Designing a nanobody against ribonuclease VapC

Target, ribonuclease VapC from Pseudomonadota: MLKYLLDTNIVIYVIKQRPIELLATFNRHHGRMAISAITLAELIHGAEKSQFPARNLATVEDFCSRLQVLPYTDSAAMHYGGIRAALEKIGQPIGVNDLHIAAHARSHGLILVSNNLREFERVPGLLMENWLE

Starting nanobody: EVQLLESGGGEVQPGGSLRLSCAASGFSVSDYAMSWYRQAPGKQREWVSTIRVDGRTLYAESVKGRFTISRDNAKNTLYLQMSSLRAEDTAVYYCAKSPDNEFLLFDDPDSWGQGTLVTVKP

This is the structural model for those sequences.
């Protein structure tokens, strides 16, 4: 049963296997974690623009084999629109991809795992954890 | 100072085997992603295999099932066991270290050995 959606920054730390304590936490939650297809798009973009895309795409493929990649749905889009409108009214924008990921987590009732909880604290009804501290 | 010294290259017939070694100094091979790359004459350097810090291994499609990357942390040495060698495997093979940079998504190599020549001949 899924419990966590990892934001892109957390995924980057897991892929780099640093710090090692995060990798232990990641391994402990096997079978309970997902990423958004938005995060996958960001990882593929980084790999494709690198000096050695084949190596880096293989790294992304290996990472994705260890959790679930959730398609971005109309339910997530409805959450995104509502959150974005609310944040714009208070002048507190979040980056577009980060906001899609937060909306995706909320639409599934998943806990968003991030190392920057201050960015997401203004999102109502979003469950959050920081696995880096 | 980081140094990577490859050895074990040579001539071999098709279907043969070789083991390449890369002795590292100035850092611990257990702390970084370590890779083998190869470059045939007139071609761009291509990725062959990586062993990650946690010991997981990755292989280019062209070598899967034929090559095995490993390391010996006590000897600070990276290995590439090559089997079922083909003419297309003829290249200079390079040992490579990736940097530890938290701000880069993918750490392409920053340190390279001088290479060891593998020639598959018949």
């Amino acid at each position: 049963m899924l419990k966590y959606l990892l934001d892109t920054n957390i995924v980057i730390y897991v892929i780099k296997q640093r710090p090692i304590e995060l990798l232990a936490t990641f391994n402990r939650h096997h079978g309970r974690m997902a990423i958004s297809a938005i995060t996958l798009a960001e990882l593929i973009h980084g790999a494709e623009k690198s000096q050695f895309p084949a190596r880096n795409l293989a790294t992304v493929e290996d990472f994705c084999s260890r959790l679930q990649v959730l398609p971005y749905t109309d339910s997530a889009a409805m959450h995104y629109g509502g959150i974005r409108a609310a944040l714009e009214k208070i002048g507190q924008p979040i980056g577009v991809n980060d906001l899609h990921i937060a909306a995706h987590a909320r639409s599934h009732g998943l806990i968003l795992v991030s190392n920057n909880l201050r960015e997401f604290e203004r999102v109502p009804g979003l469950l959050m954890e920081n696995w880096l501290e | 100072e980081v140094q990577l010294l490859e050895s074990g290259g040579g001539e071999v017939q098709p279907g043969g085997s070789l083991r390449l070694s890369c002795a590292a100094s100035g850092f611990s091979v257990s702390d970084y992603a370590m890779s083998w790359y190869r470059q045939a004459p007139g071609k761009q350097r291509e990725w062959v295999s990586t062993i990650r810090v946690d010991g997981r291994t990755l292989y280019a499609e062209s070598v899967k099932g034929r090559f095995t990357i490993s390391r010996d942390n006590a000897k600070n040495t990276l290995y590439l066991q090559m089997s079922s060698l083909r003419a297309e495997d003829t290249a200079v093979y390079y040992c490579a270290k990736s940097p530890d940079n938290e701000f880069l998504l993918f750490d392409d190599p920053d340190s390279w050995g001088q290479g060891t020549l593998v020639t598959v001949k018949p």

All structures and outcomes here come from comparing computed predictions, not from measurements.

1. Nanobody R56 pairs with target D62 beside R66, F103 grazes target K16, and L105 rests on target I12, L43 and G46. Might R56Y+F103Q+L105V bind more poorly? Result: Yes, far poorer binding is expected. No reliable complex emerges, so contacts cannot explain the loss, and the starting design stays.

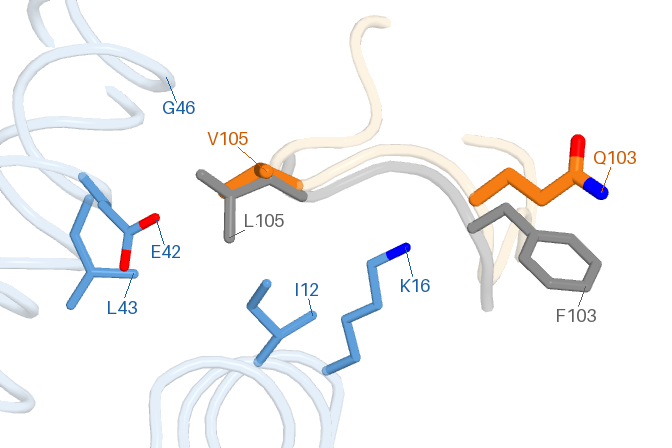
L105V and F103Q near target I12, K16 and L43, with old side chains gray, new ones orange and target residues blue. Dashes in these pictures mark polar contacts in a single prediction; the description keeps to bonds found in a majority of the models.

2. Nanobody L104 hydrogen-bonds through its backbone to target K16, L105 lies against target I12, and D107 forms a salt bridge with target K16. Is L104E+L105F+D107R beneficial, detrimental or neutral? Result: Detrimental, by prediction. F105 shifts to target I15, and salt bridges to target K16 and R18 disappear. Placing arginine near a lysine probably contributes.

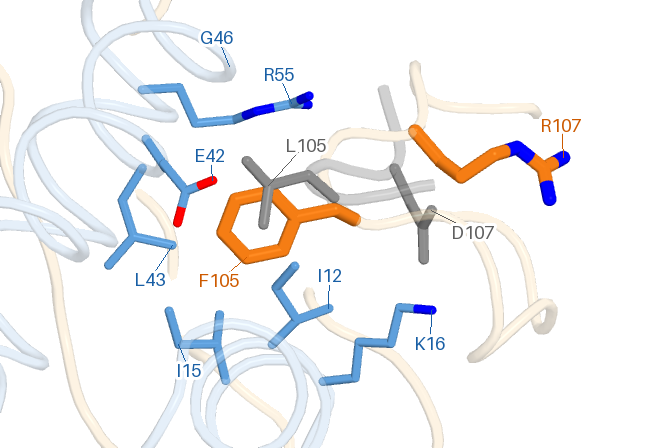
L105F and D107R near target I12, I15, K16 and R55.

3. Nanobody D100 forms a salt bridge with target R18. Would D100V tighten or loosen the grip? Result: It should tighten it, and the mutation is kept. Valine gives up the charge pairing but still touches that arginine, perhaps suiting its hydrocarbon stem while shedding water more easily than aspartate.

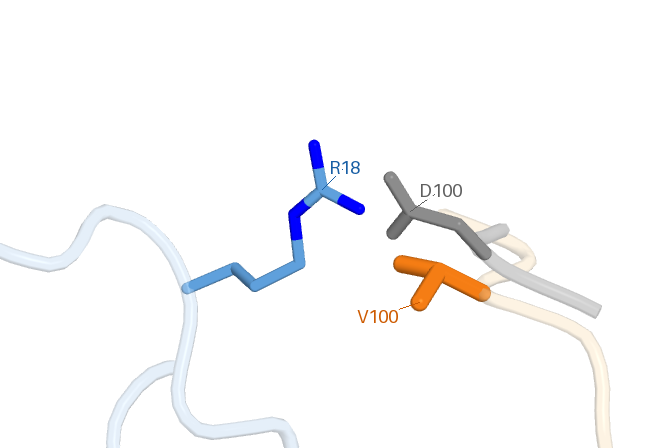
D100V beside target R18.

4. Nanobody V100 touches target R18, the N101 backbone bonds to target K16, and L105 meets target I12, L43 and G46. Any benefit from V100D+N101D+L105I? Result: None, it is a large predicted liability. The salt bridge returns and the backbone bond survives, but I105 reaches only target I12. Reduced packing may compound the loss of valine.

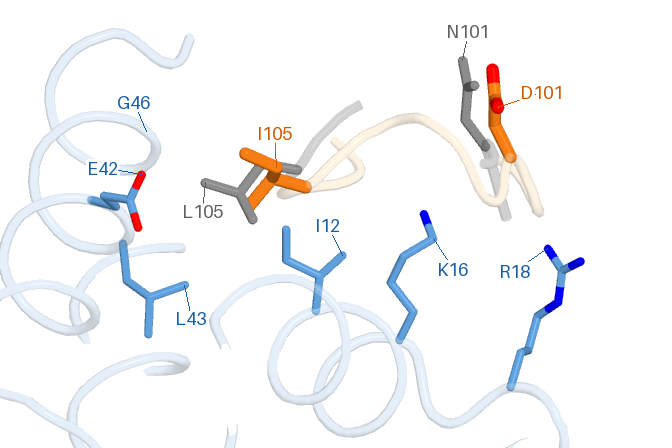
L105I and N101D near target I12, K16, R18 and L43.

5. Nanobody V100, L104 and L105 contact target R18, K16 and the I12 patch, respectively. With V100D+L104W+L105F, would binding remain the same? Result: No, it is predicted to decrease. F105 meets target I12 and I15, but D100 only brushes target R18, and backbone bonds to target K16 vanish. The bulky rings may displace this loop, CDR3.

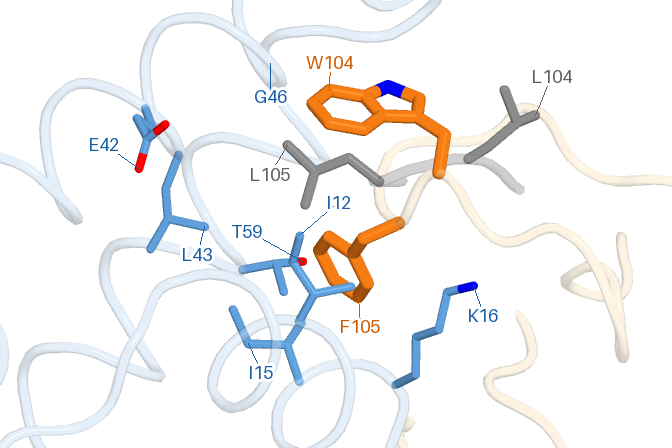
L105F and L104W near target I12, I15 and K16.

6. Nanobody S35 grazes target R55, R56 pairs with target D62, and P109 leans on target F52. Might S35N+R56Y+P109A bind more poorly? Result: Yes, much poorer binding is expected. N35 and Y56 hydrogen-bond to target R55 and D62, respectively, but salt bridges to both are lost and A109 makes no lasting contact. The new bonds apparently cannot compensate.

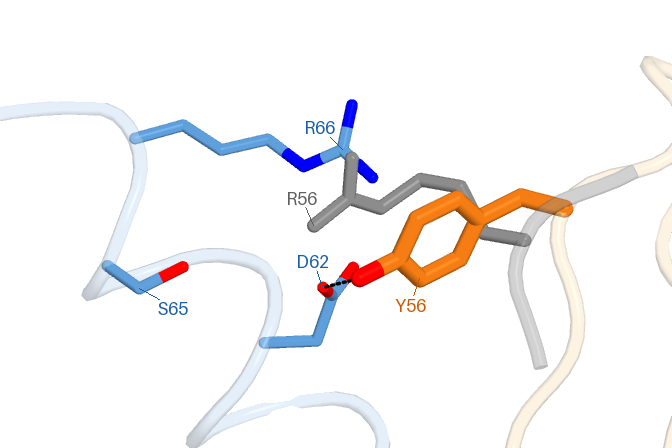
R56Y near target D62, S65 and R66.

7. Nanobody A33 has no consistent target contact. Which label fits A33I: beneficial, detrimental or neutral? Result: Neutral in the prediction, so alanine stays. Isoleucine only skims target I15 and R55, while nanobody R52 loses its salt bridge to target D62. These effects may be small or cancel out.

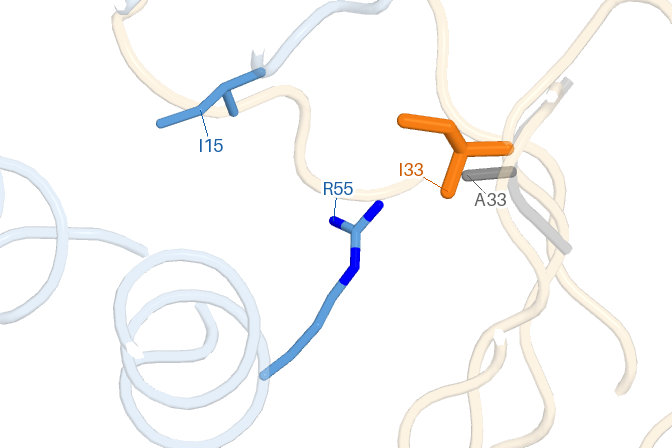
A33I near target I15 and R55.

8. Nanobody R52 contacts target I15, Q17 and D62, while the V53 and N101 backbones bond to target Q17 and K16, respectively. Would R52N+V53Q+N101D tighten or loosen the grip? Result: Neither, as modelled, and the set is dropped. N52 loses nearly all contact, but Q53 lies against target Q17 and bonds to the target K16 backbone, possibly compensating.

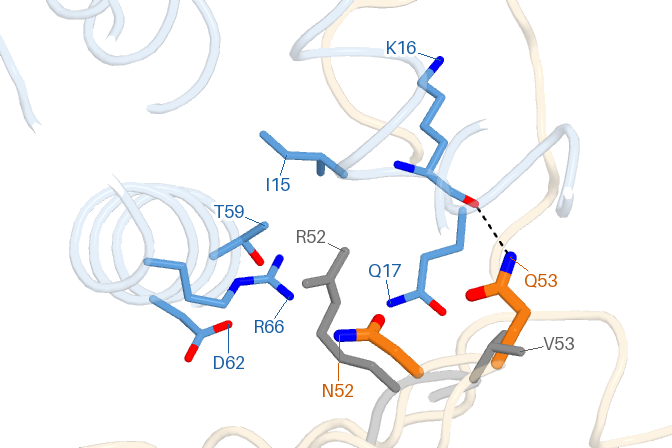
R52N and V53Q near target I15, K16, Q17 and D62.

9. Nanobody F103 makes no lasting contact in the best design so far. Any benefit from F103G? Result: No predicted benefit and no harm, so the design stays unchanged. Glycine makes no lasting contact either, suggesting that the ring is dispensable.

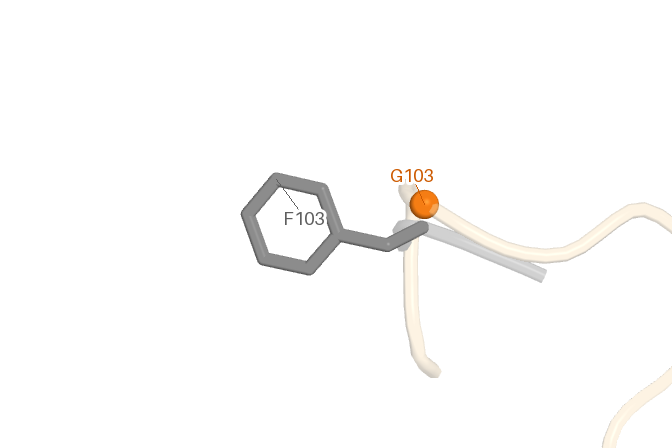
F103G, with no target residue near enough to draw.

10. Nanobody F106 nestles against target G46, A47, N56 and V60. If F106R were the only change, would binding remain the same? Result: No, it is predicted to fall sharply. Arginine leaves that patch for target K49 and S50. Lost hydrophobic packing and repulsion from the lysine are likely causes.

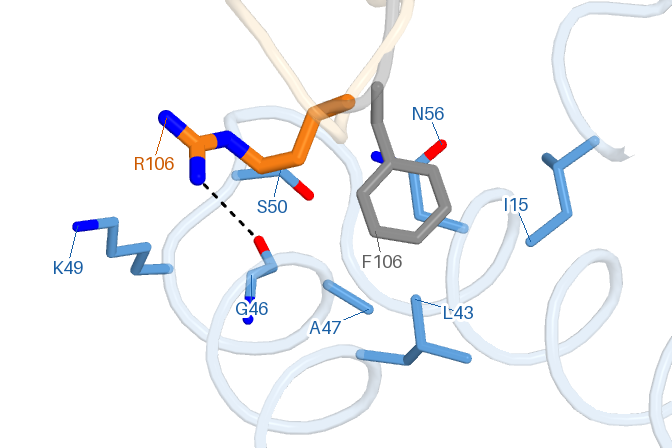
F106R near target G46, A47, K49, S50 and N56.

11. The nanobody V53 backbone bonds to target Q17, while E102 and F103 lack stable contacts. Might V53I+E102P+F103G bind more poorly? Result: No, it is expected to bind better, and all three mutations join V100. I53 adds packing against target Q17, and P102 against target Y13. Either could help, as could a reshaped loop, although F103G alone is neutral in round 9.

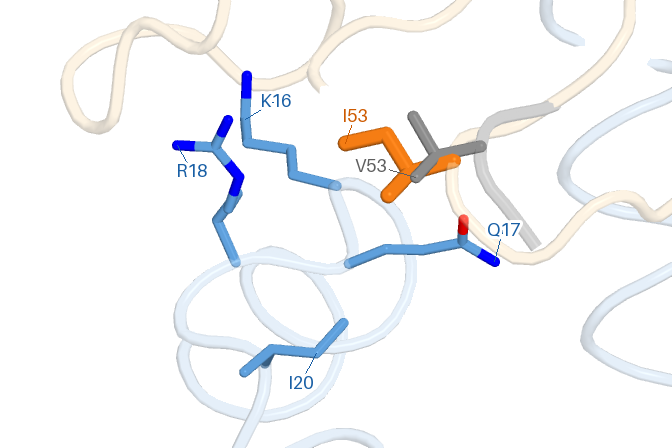
V53I near target K16, Q17, R18 and I20.

12. Nanobody R56 pairs with target D62, the N101 backbone bonds to target K16, and F106 covers the patch around target A47. Is R56Y+N101W+F106L beneficial, detrimental or neutral? Result: Strongly detrimental, by prediction. The nanobody cannot be placed reliably, leaving the cause unresolved.

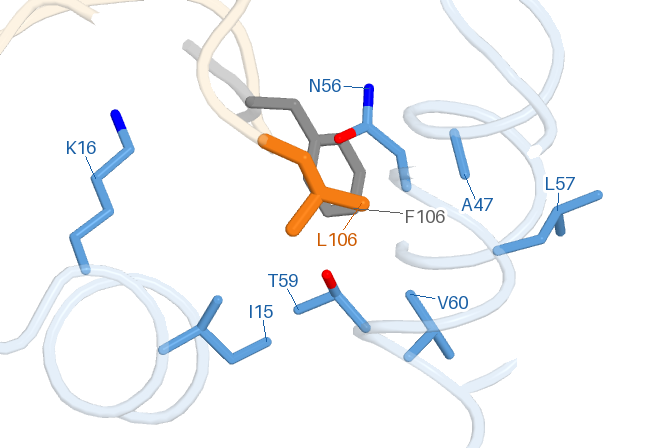
F106L near target I15, A47, N56 and V60.

13. The nanobody D31 backbone bonds to target R18, R56 pairs with target D62, and S98 hydrogen-bonds to target R55. Would D31A+R56W+S98D tighten or loosen the grip? Result: Loosen it, as computed. A31 keeps the backbone bond and D98 gains a salt bridge to target R55, but W56 only hydrogen-bonds to target D62. Losing the nanobody's arginine may outweigh the gain.

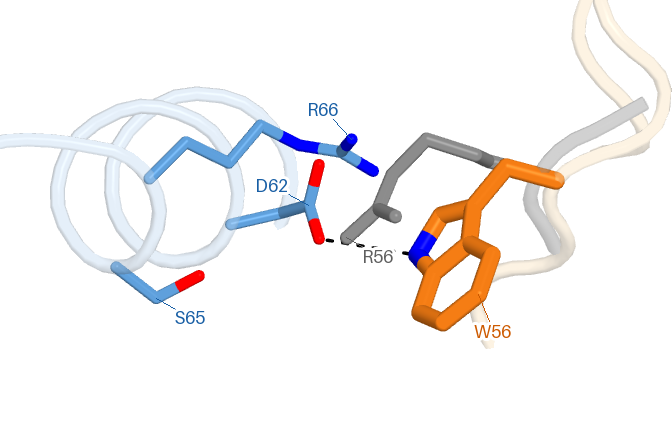
R56W near target D62, S65 and R66.

14. Nanobody I53 touches target Q17, L58 rests on target T59 and D62, and D107 pairs with target K16. Any benefit from I53Y+L58F+D107W? Result: None, it is a severe predicted liability. No dependable complex forms, so crowding and lost charge pairing are only guesses.

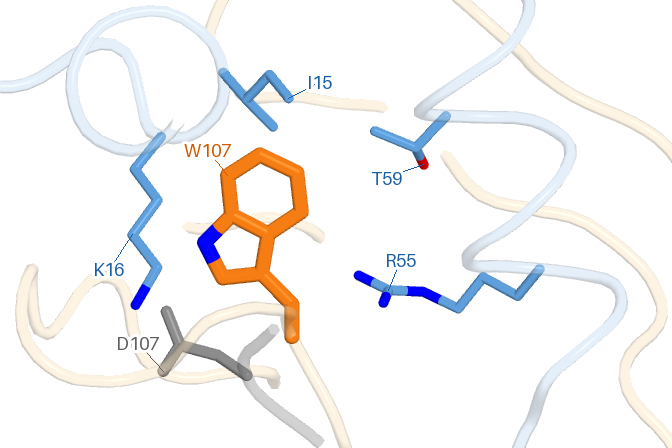
D107W near target I15, K16, R55 and T59.

15. Nanobody V100 now lies against target K16 and R18. With V100D alone, would binding remain the same? Result: No, a decrease is expected. Aspartate merely brushes target R18, with no salt bridge. As in round 3, nonpolar packing seems preferable in this version of the loop.

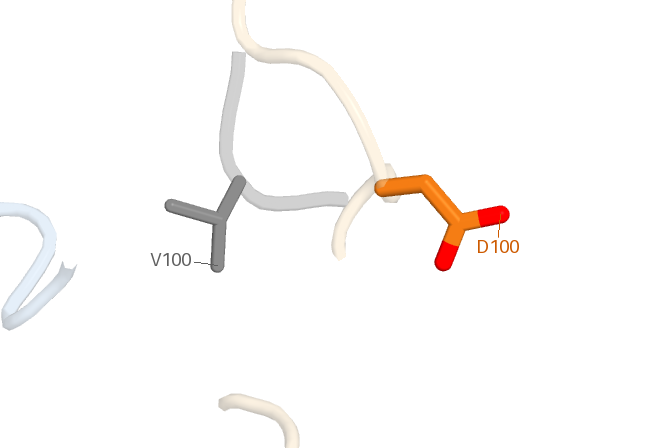
V100D, with the old binder overlaid on the new pose and no target residue near enough to draw.

16. Nanobody S98 hydrogen-bonds to target R55, V100 touches target K16 and R18, and L105 touches target I12. Might S98D+V100D+L105E bind more poorly? Result: No, better binding is predicted, making this the best design so far. D98 and D100 form salt bridges with target R55 and R18, respectively. The nanobody E105 and G103 backbones bond to target K16, and nanobody L104 reaches target N9. Since V100D alone hurts, the loop probably rearranges, but no single mutation can be credited.

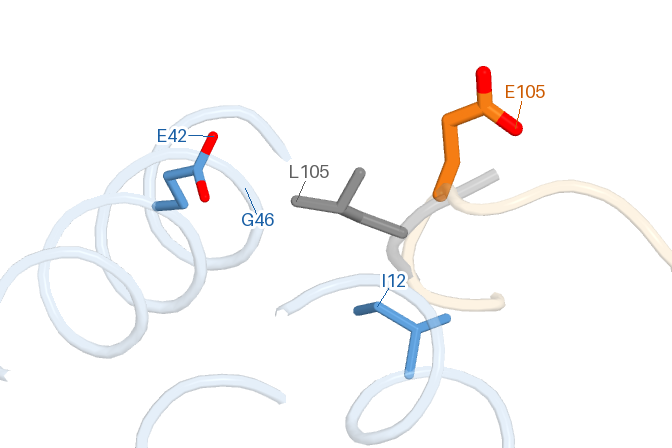
L105E near target I12, E42 and G46.

17. Nanobody D54 hydrogen-bonds to target Q17, the E105 backbone bonds to target K16, and D108 holds target Q51 and F52. Is D54Y+E105V+D108G beneficial, detrimental or neutral? Result: Highly detrimental, as modelled. Y54 rests on target Q17, I20 and L23, V105 meets target I12, and G108 makes only faint contact. All three positions lose hydrogen bonds, which the added packing apparently cannot replace.

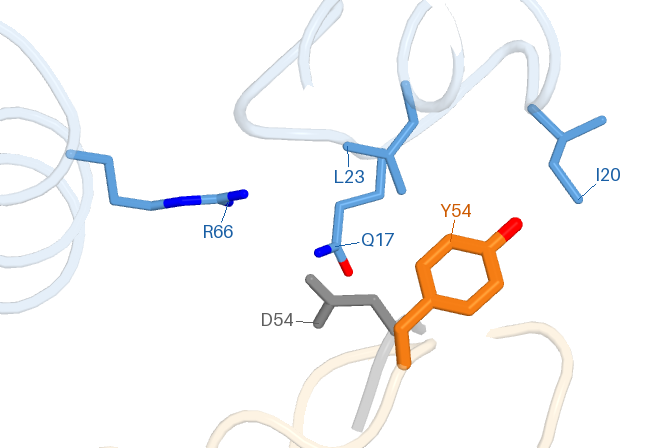
D54Y near target Q17, I20, L23 and R66.

The best design overall comes from round 16 and is predicted to bind far better than the start. It carries V53I+S98D+E102P+F103G+L105E, with position 100 back at its original aspartate.

Final nanobody: EVQLLESGGGEVQPGGSLRLSCAASGFSVSDYAMSWYRQAPGKQREWVSTIRIDGRTLYAESVKGRFTISRDNAKNTLYLQMSSLRAEDTAVYYCAKDPDNPGLEFDDPDSWGQGTLVTVKP

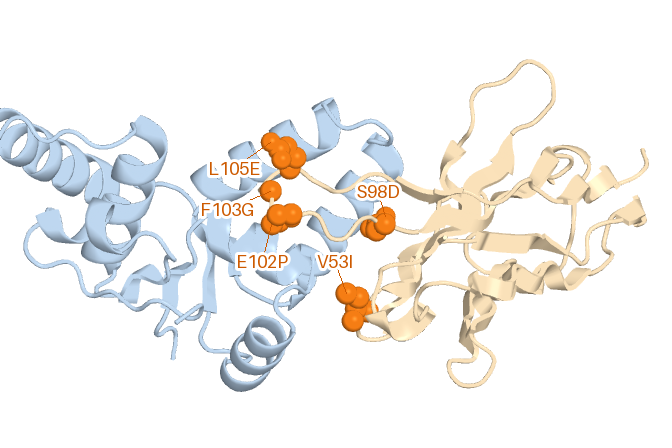
The final complex, with the target pale blue, the nanobody pale orange and side chains that differ from the start as orange spheres.

The predictions favor a hydrophobic anchor surrounded by complementary charges. Nanobody F106 fills a largely nonpolar patch including target I12, I15, L43, A47 and V60, while nanobody D98, D100 and D107 meet target R55, R18 and K16, respectively. Position 100 depends on context: valine beats aspartate when tested alone, and aspartate succeeds only alongside S98D+L105E. Nearby, proline at 102 and glycine at 103 suit a loop that offers its backbone to target K16.

Elsewhere, the favored nanobody has arginine at 56 for target D62, isoleucine at 53 and a hydrogen-bonding aspartate at 54 for target Q17, and Y37, D108, P109 and W112 around target F52.

The clearest thing to avoid is arginine at nanobody position 106. The predictions also disfavor designs with aromatics at 56, with valine, isoleucine or phenylalanine at 105, or without D54, D107, D108 or P109, although each of these changes appears only in combination with others.